Interviewer: The target is a nucleoside 2-deoxyribosyltransferase from Candidatus Nealsonbacteria, possibly one domain of it. The binder is a nanobody, and both chains are numbered sequentially.
Target sequence: MKKTTIYLAGPLFGVADRHHNLLLARELERLGYAVILPQKEALKFFKDGKFDLVAVCESCLSDATKNDVVVANIDGSSADDGTSIEVGMAIFSKRNRYGSFLGQPLVICVRTDFRTASDREVGINAMFRLSDKIIEKPAYANSFEEVEKFYKELVQEIHEYILLRLGKI
Starting binder: QVKLQESGGGLVQPGGSLRLSCASSVPVSSFTSMGWYRQAPGKQRELVAGILRNGDTVYADSVKGRFTISRDDAKNTVFLQMNSLTTEDTAVYYCNAMTIRGPDPYNYWGQGTQVTVSS
What kind of protein is the target, and where does the binder sit?

Designer: It's an enzyme of the family that moves deoxyribose between nucleobases. The modelled site is mostly the helix near its C-terminus, including H159, E160, Y161, L163 and L164, with L31 and K133 nearby. That gives a greasy strip with charges around it. In the starting design, the binder's D56 forms a salt bridge with the target's K133, L52 and V58 pack against L164, and CDR3 residues M98, I100 and P105 lean on L163. Structures and binding effects alike are computed, plausible perhaps, but not measured.

Interviewer: Round one starts at the end of CDR3. How would P105Y change the interaction with the target?

Designer: It is predicted to strengthen it, so P105Y joins the parent. P105 touches only the target's L163. Y105 keeps that contact, adds K168 and I169, and its side chain hydrogen-bonds to the backbone of I169. The likely reason is that tyrosine offers both a broad aromatic face and a polar hydroxyl, where proline has neither.

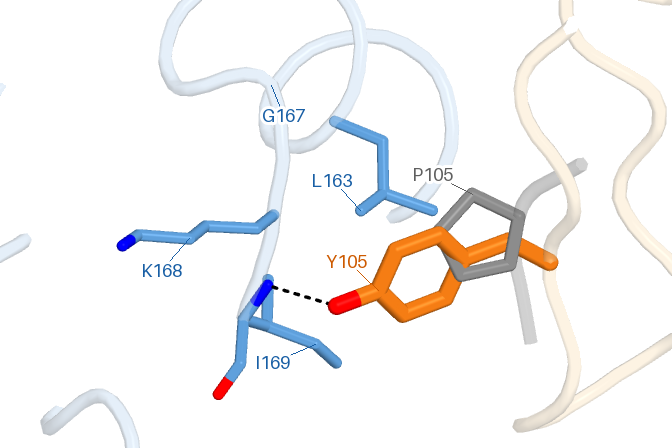
P105Y in close-up, with the old side chain gray, the new one orange, and the target's L163, G167, K168 and I169 blue. Throughout, dashed lines are the polar contacts of just the one model drawn; a bond that most other predictions lack is treated as absent in the text.

Interviewer: The next round pairs G50W in CDR2 with Y105W in CDR3. Is the effect on affinity positive, negative, or null?

Designer: Negative, and by a large predicted margin; the parent stays. G50 lies close to the target's L164 with almost no contact, while Y105 makes the contacts just described. With both replacements, the model no longer settles on a reliable placement. Tryptophan is much bulkier than glycine, so crowding at 50 is a reasonable suspicion, but the pair can't be separated.

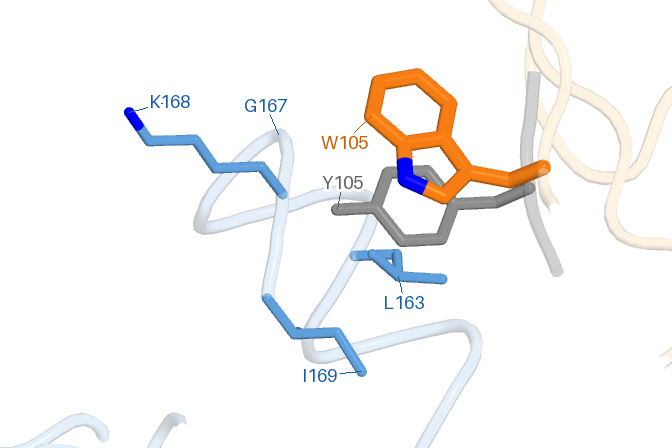
Y105W laid onto the parent's pose, with the target's L163, G167, K168 and I169.

Interviewer: Now two CDR3 replacements, M98I and P103V. Is the binder improved by them?

Designer: It appears not; predicted binding worsens greatly, and the parent is unchanged. M98 packs against the target's L163 and G167, and P103 against L31. The double variant has no dependable pose, so its contacts can't be read. Both new residues are still hydrophobic, which hints that shape matters here as well as greasiness. Which replacement does the harm is unknown.

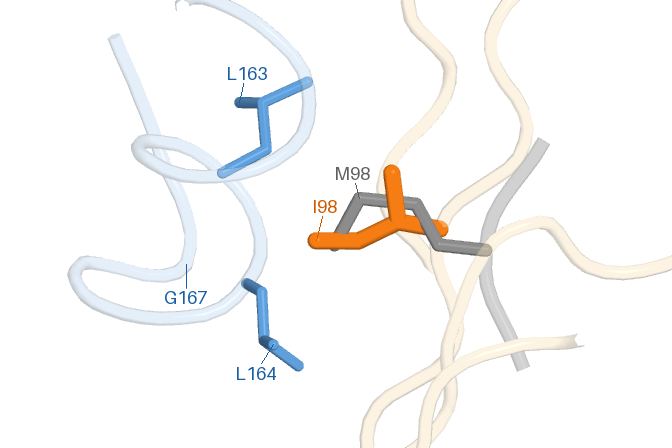
M98I in close-up, with the target's L163, L164 and G167.

Interviewer: I wonder if you could help me understand the effect of D56V, in CDR2, together with I100M, in CDR3, on how well the binder recognises the target.

Designer: Recognition suffers badly in the prediction, and the parent stays. D56 holds the salt bridge to the target's K133, and I100 packs on E160 and L163. Valine has no charge to offer a lysine, so losing that pairing is a likely contributor. I100M comes along with it, though, so the blame can't be assigned from this round.

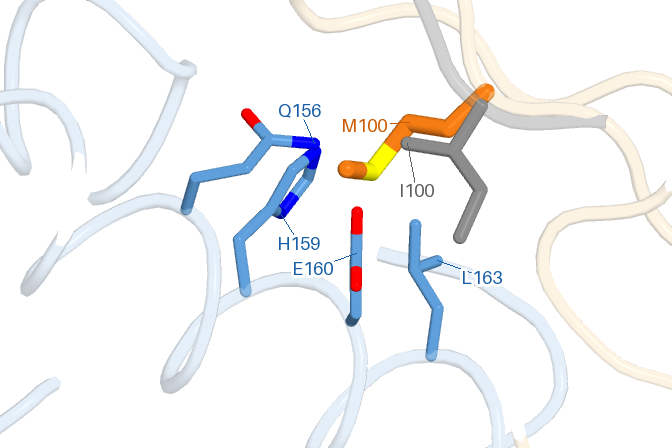
I100M laid onto the parent's pose, with the target's Q156, H159, E160 and L163.

Interviewer: A single replacement in CDR2 next: V58Y. Is binding to the target preserved?

Designer: No, it's reduced, and the predicted drop is large. The parent keeps V58, which packs on the target's Y161, L164 and R165. Y58 leaves the model without a trustworthy pose. Tyrosine is much larger than valine, so it may not fit in this particular parent, but no contacts are available to confirm that.

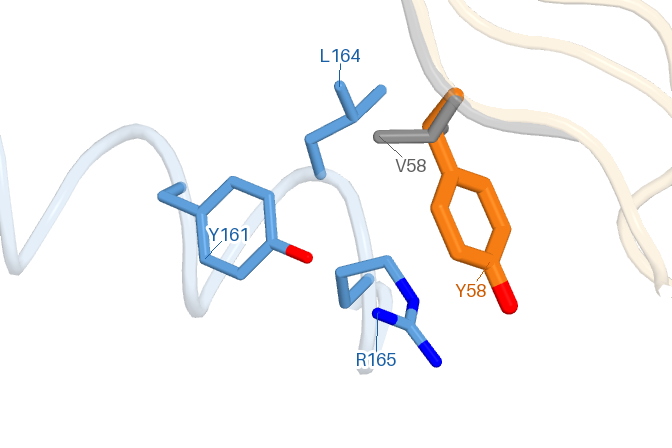
V58Y laid onto the parent's pose, with the target's Y161, L164 and R165.

Interviewer: Two glycines are replaced in the following round, G50A in CDR2 and G102Y in CDR3. How would that change the interaction?

Designer: It is expected to weaken it severely, so both glycines remain in the parent. G50 sits beside the target's L164, and G102 hydrogen-bonds to H159 through its own backbone. The variant's placement is unreliable. Adding side chains where there are none may crowd the interface or restrict the loops, but the two effects are tangled together.

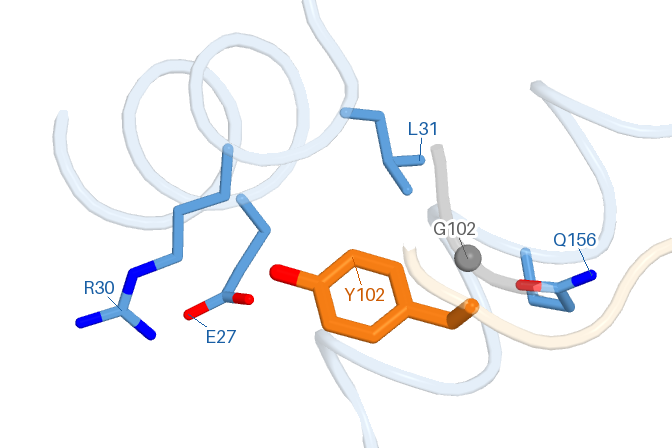
G102Y in close-up, with the target's E27, R30, L31 and Q156.

Interviewer: L52I is a subtle one, also in CDR2. Is its effect on affinity positive, negative, or null?

Designer: Negative, again by a wide predicted margin, and L52 stays in the parent. It packs on the target's E160 and L164. Isoleucine has the same size and greasiness, so only the branching differs. That may matter, but with no confident placement for I52, the contacts don't explain so large a loss.

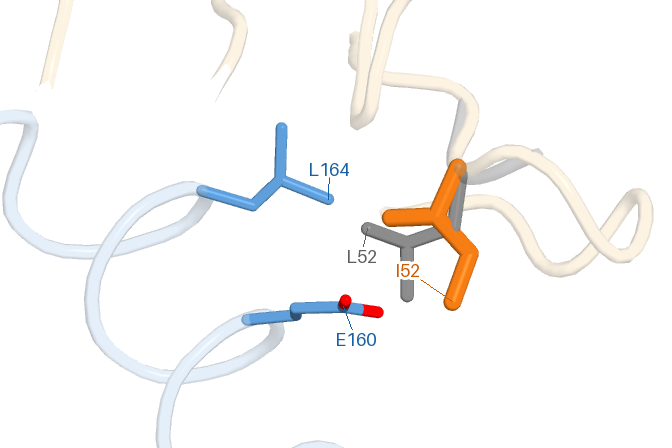
L52I laid onto the parent's pose, with the target's E160 and L164.

Interviewer: S33L puts a greasy side chain in CDR1, close to the target's L164. Is the binder improved by it?

Designer: It appears not; modelled binding worsens greatly, and the parent keeps S33. That serine makes only marginal contact with L164. Leucine might seem a natural partner for another leucine, yet no reliable pose emerges. The extra bulk probably has too little room.

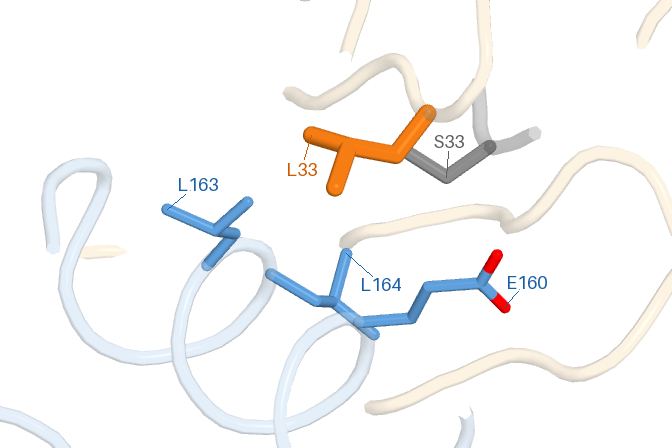
S33L in close-up, with the target's E160, L163 and L164.

Interviewer: This round combines T57P in CDR2 with I100V in CDR3. What is the effect on how well the binder recognises the target?

Designer: Recognition improves in the prediction, and both replacements enter the parent. Position 57 has no steady target contact before or after. V100 still packs on the target's E160 and L163, as I100 does. Elsewhere, S33 now packs on L164, and the backbones of G102 and P103 hydrogen-bond to Q156 and H159 respectively. M98 loses G167, and Y105 loses its packing on I169. Valine is slightly smaller than isoleucine, which may let CDR3 settle differently, but the gain belongs to the pair.

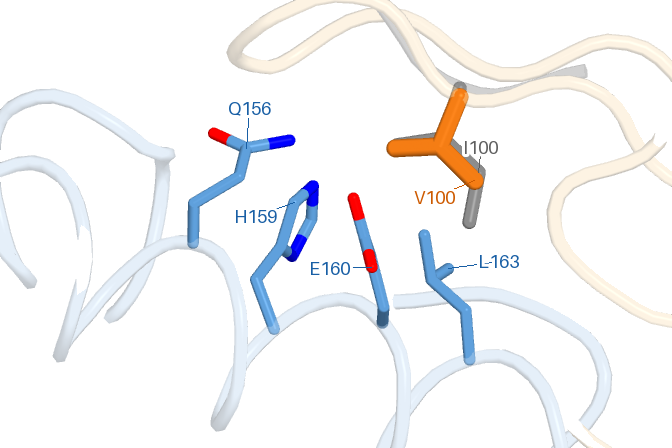
I100V in close-up, with the target's Q156, H159, E160 and L163.

Interviewer: V58Y returns, now on this newer parent. Is binding preserved?

Designer: No, it's sharply reduced in the prediction, and V58 stays. It packs on the target's Y161, L164 and R165, as before, and Y58 again yields no settled pose. The changes at 57 and 100 evidently don't make the larger side chain acceptable by themselves.

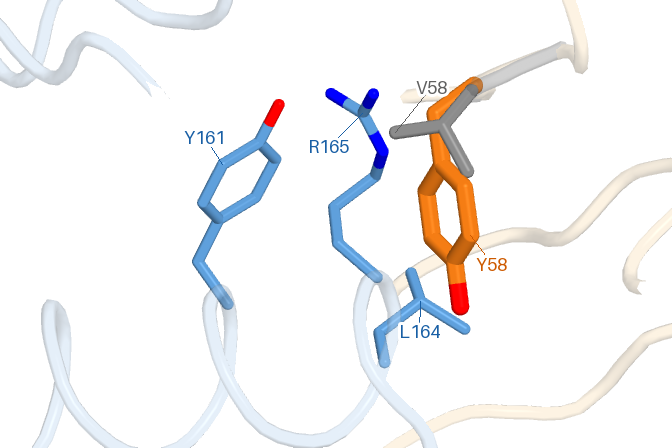
V58Y laid onto the newer parent's pose, with the target's Y161, L164 and R165.

Interviewer: D56N is tried alone. How would it change the interaction with the target?

Designer: It is predicted to weaken it greatly, and the parent keeps D56. Asparagine is nearly the same size as aspartate but carries no charge, so it can't maintain the salt bridge to the target's K133. The model finds no confident pose for it. With nothing else altered, this points to the negative charge itself as what counts.

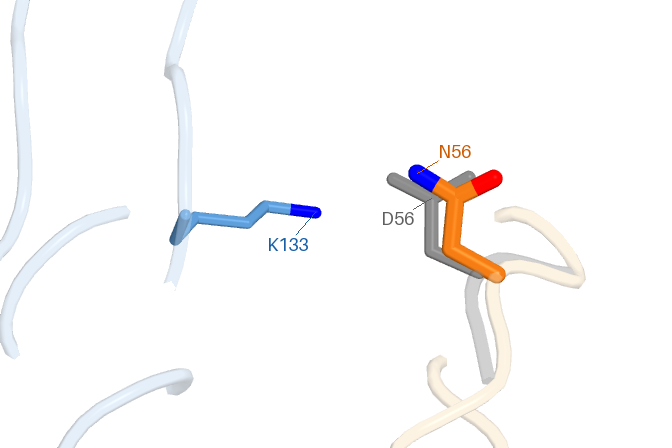
D56N laid onto the parent's pose, with the target's K133.

Interviewer: V58Y comes back once more, this time with T99I in CDR3. Is the effect on affinity positive, negative, or null?

Designer: Positive, by prediction, and both replacements join the parent. Y58 packs on the target's R165, giving up V58's contacts with Y161 and L164. Residue 99 has no steady target contact either way. M98 regains G167 and Y105 regains I169, while S33 loses L164. Since V58Y alone fails on the preceding parent, T99I seems to make it tolerable, perhaps by changing how CDR3 packs within the binder. The contacts don't show how.

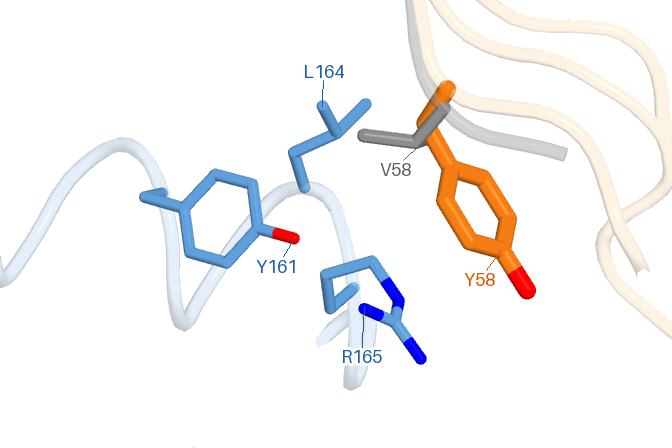
V58Y in close-up, with the target's Y161, L164 and R165.

Interviewer: Y105P restores the starting residue at 105. Is the binder improved by it?

Designer: It appears not; predicted binding worsens greatly, and Y105 stays. P105 keeps only L163, losing K168, I169 and the side-chain hydrogen bond to I169's backbone. The pose shifts too, costing M98 its contact with G167 and G102 its backbone hydrogen bond to H159. This mirrors the first round: proline can't replace tyrosine's aromatic and polar contributions.

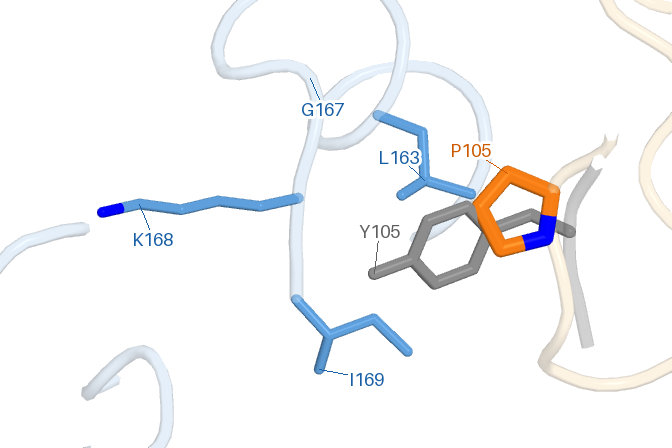
Y105P in close-up, with the target's L163, G167, K168 and I169.

Interviewer: Y58E places an acid in CDR2. What does it do to recognition of the target?

Designer: Recognition suffers heavily in the prediction, so the parent keeps Y58. Yet E58 gains a salt bridge with the target's K133 and packs on Y161 and L164, while losing the packing on R165. On paper that looks attractive. D56 already serves K133, so a second acid may be redundant, but the contacts don't account for the size of the loss.

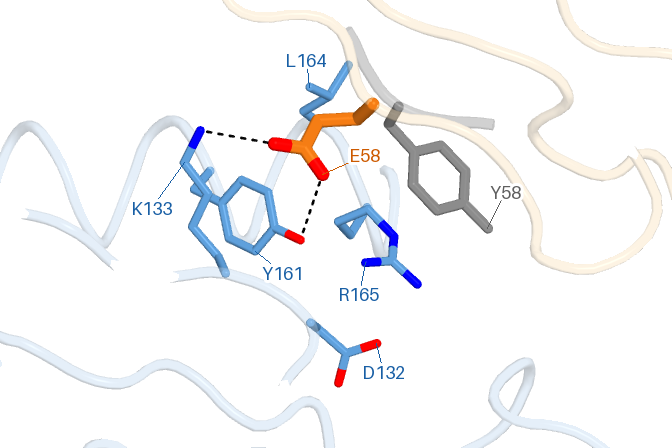
Y58E in close-up, with the target's D132, K133, Y161, L164 and R165.

Interviewer: And Y58H in CDR2 with V100L in CDR3: is binding preserved?

Designer: No, it's much reduced in the prediction, and the parent stands. H58 packs on the target's R165 and hydrogen-bonds to it, and L100 adds H159 to V100's contacts with E160 and L163. Meanwhile, M98 loses G167, and G102 loses its backbone hydrogen bonds to Q156 and H159. The larger leucine may disturb CDR3, though H58 could share the blame.

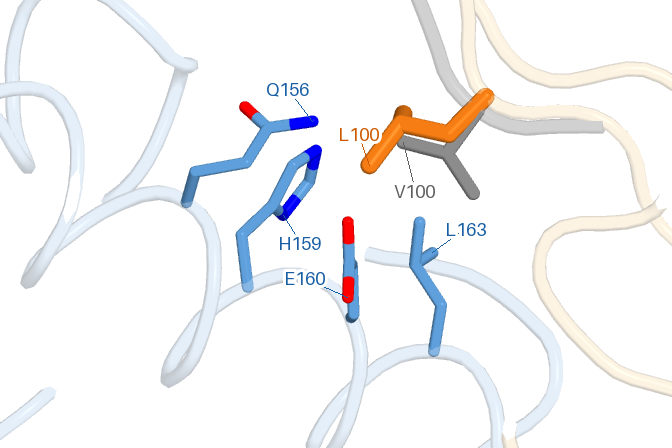
V100L in close-up, with the target's Q156, H159, E160 and L163.

Interviewer: Which design is best overall, then?

Designer: The parent from the V58Y and T99I round. It carries T57P, V58Y, T99I, I100V and P105Y, and is predicted to bind far better than the starting design.
Final binder: QVKLQESGGGLVQPGGSLRLSCASSVPVSSFTSMGWYRQAPGKQRELVAGILRNGDPYYADSVKGRFTISRDDAKNTVFLQMNSLTTEDTAVYYCNAMIVRGPDYYNYWGQGTQVTVSS

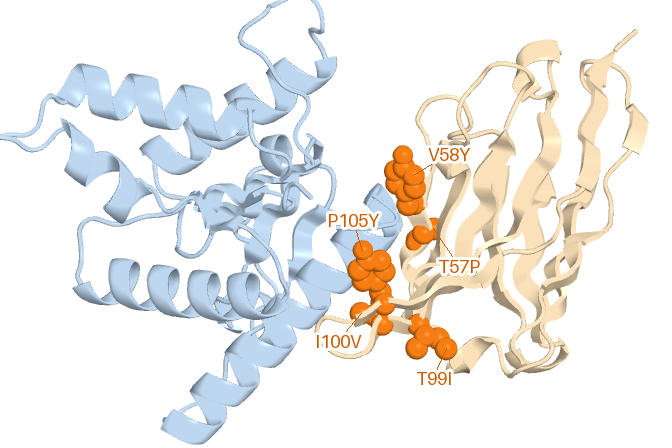
The whole final complex, with the target pale blue, the binder pale orange, and side chains that differ from the start as orange spheres.

Interviewer: What does this target want from a binder?

Designer: The predictions favor a few clear things. At 105, use tyrosine: it covers L163, K168 and I169 and bonds to I169's backbone, and proline does worse in both directions tested. At 56, keep aspartate for K133; the neutral asparagine fails alone.

Keep leucine at 52 and a small residue at 33, since L52I and S33L each fail alone. Glycine at 50 and 102, methionine at 98 and proline at 103 also look worth keeping, but their replacements are tested only in pairs.

Position 58 depends on its surroundings. Tyrosine packs on R165 and helps only alongside T99I, while glutamate fails despite its new salt bridge. At 100, a modest greasy residue suits E160 and L163. Valine sits in an improved pair, and methionine and leucine in failed ones, so that preference is tentative.

Avoid adding bulk near L164, removing the charge facing K133, or judging a replacement by its new contacts alone.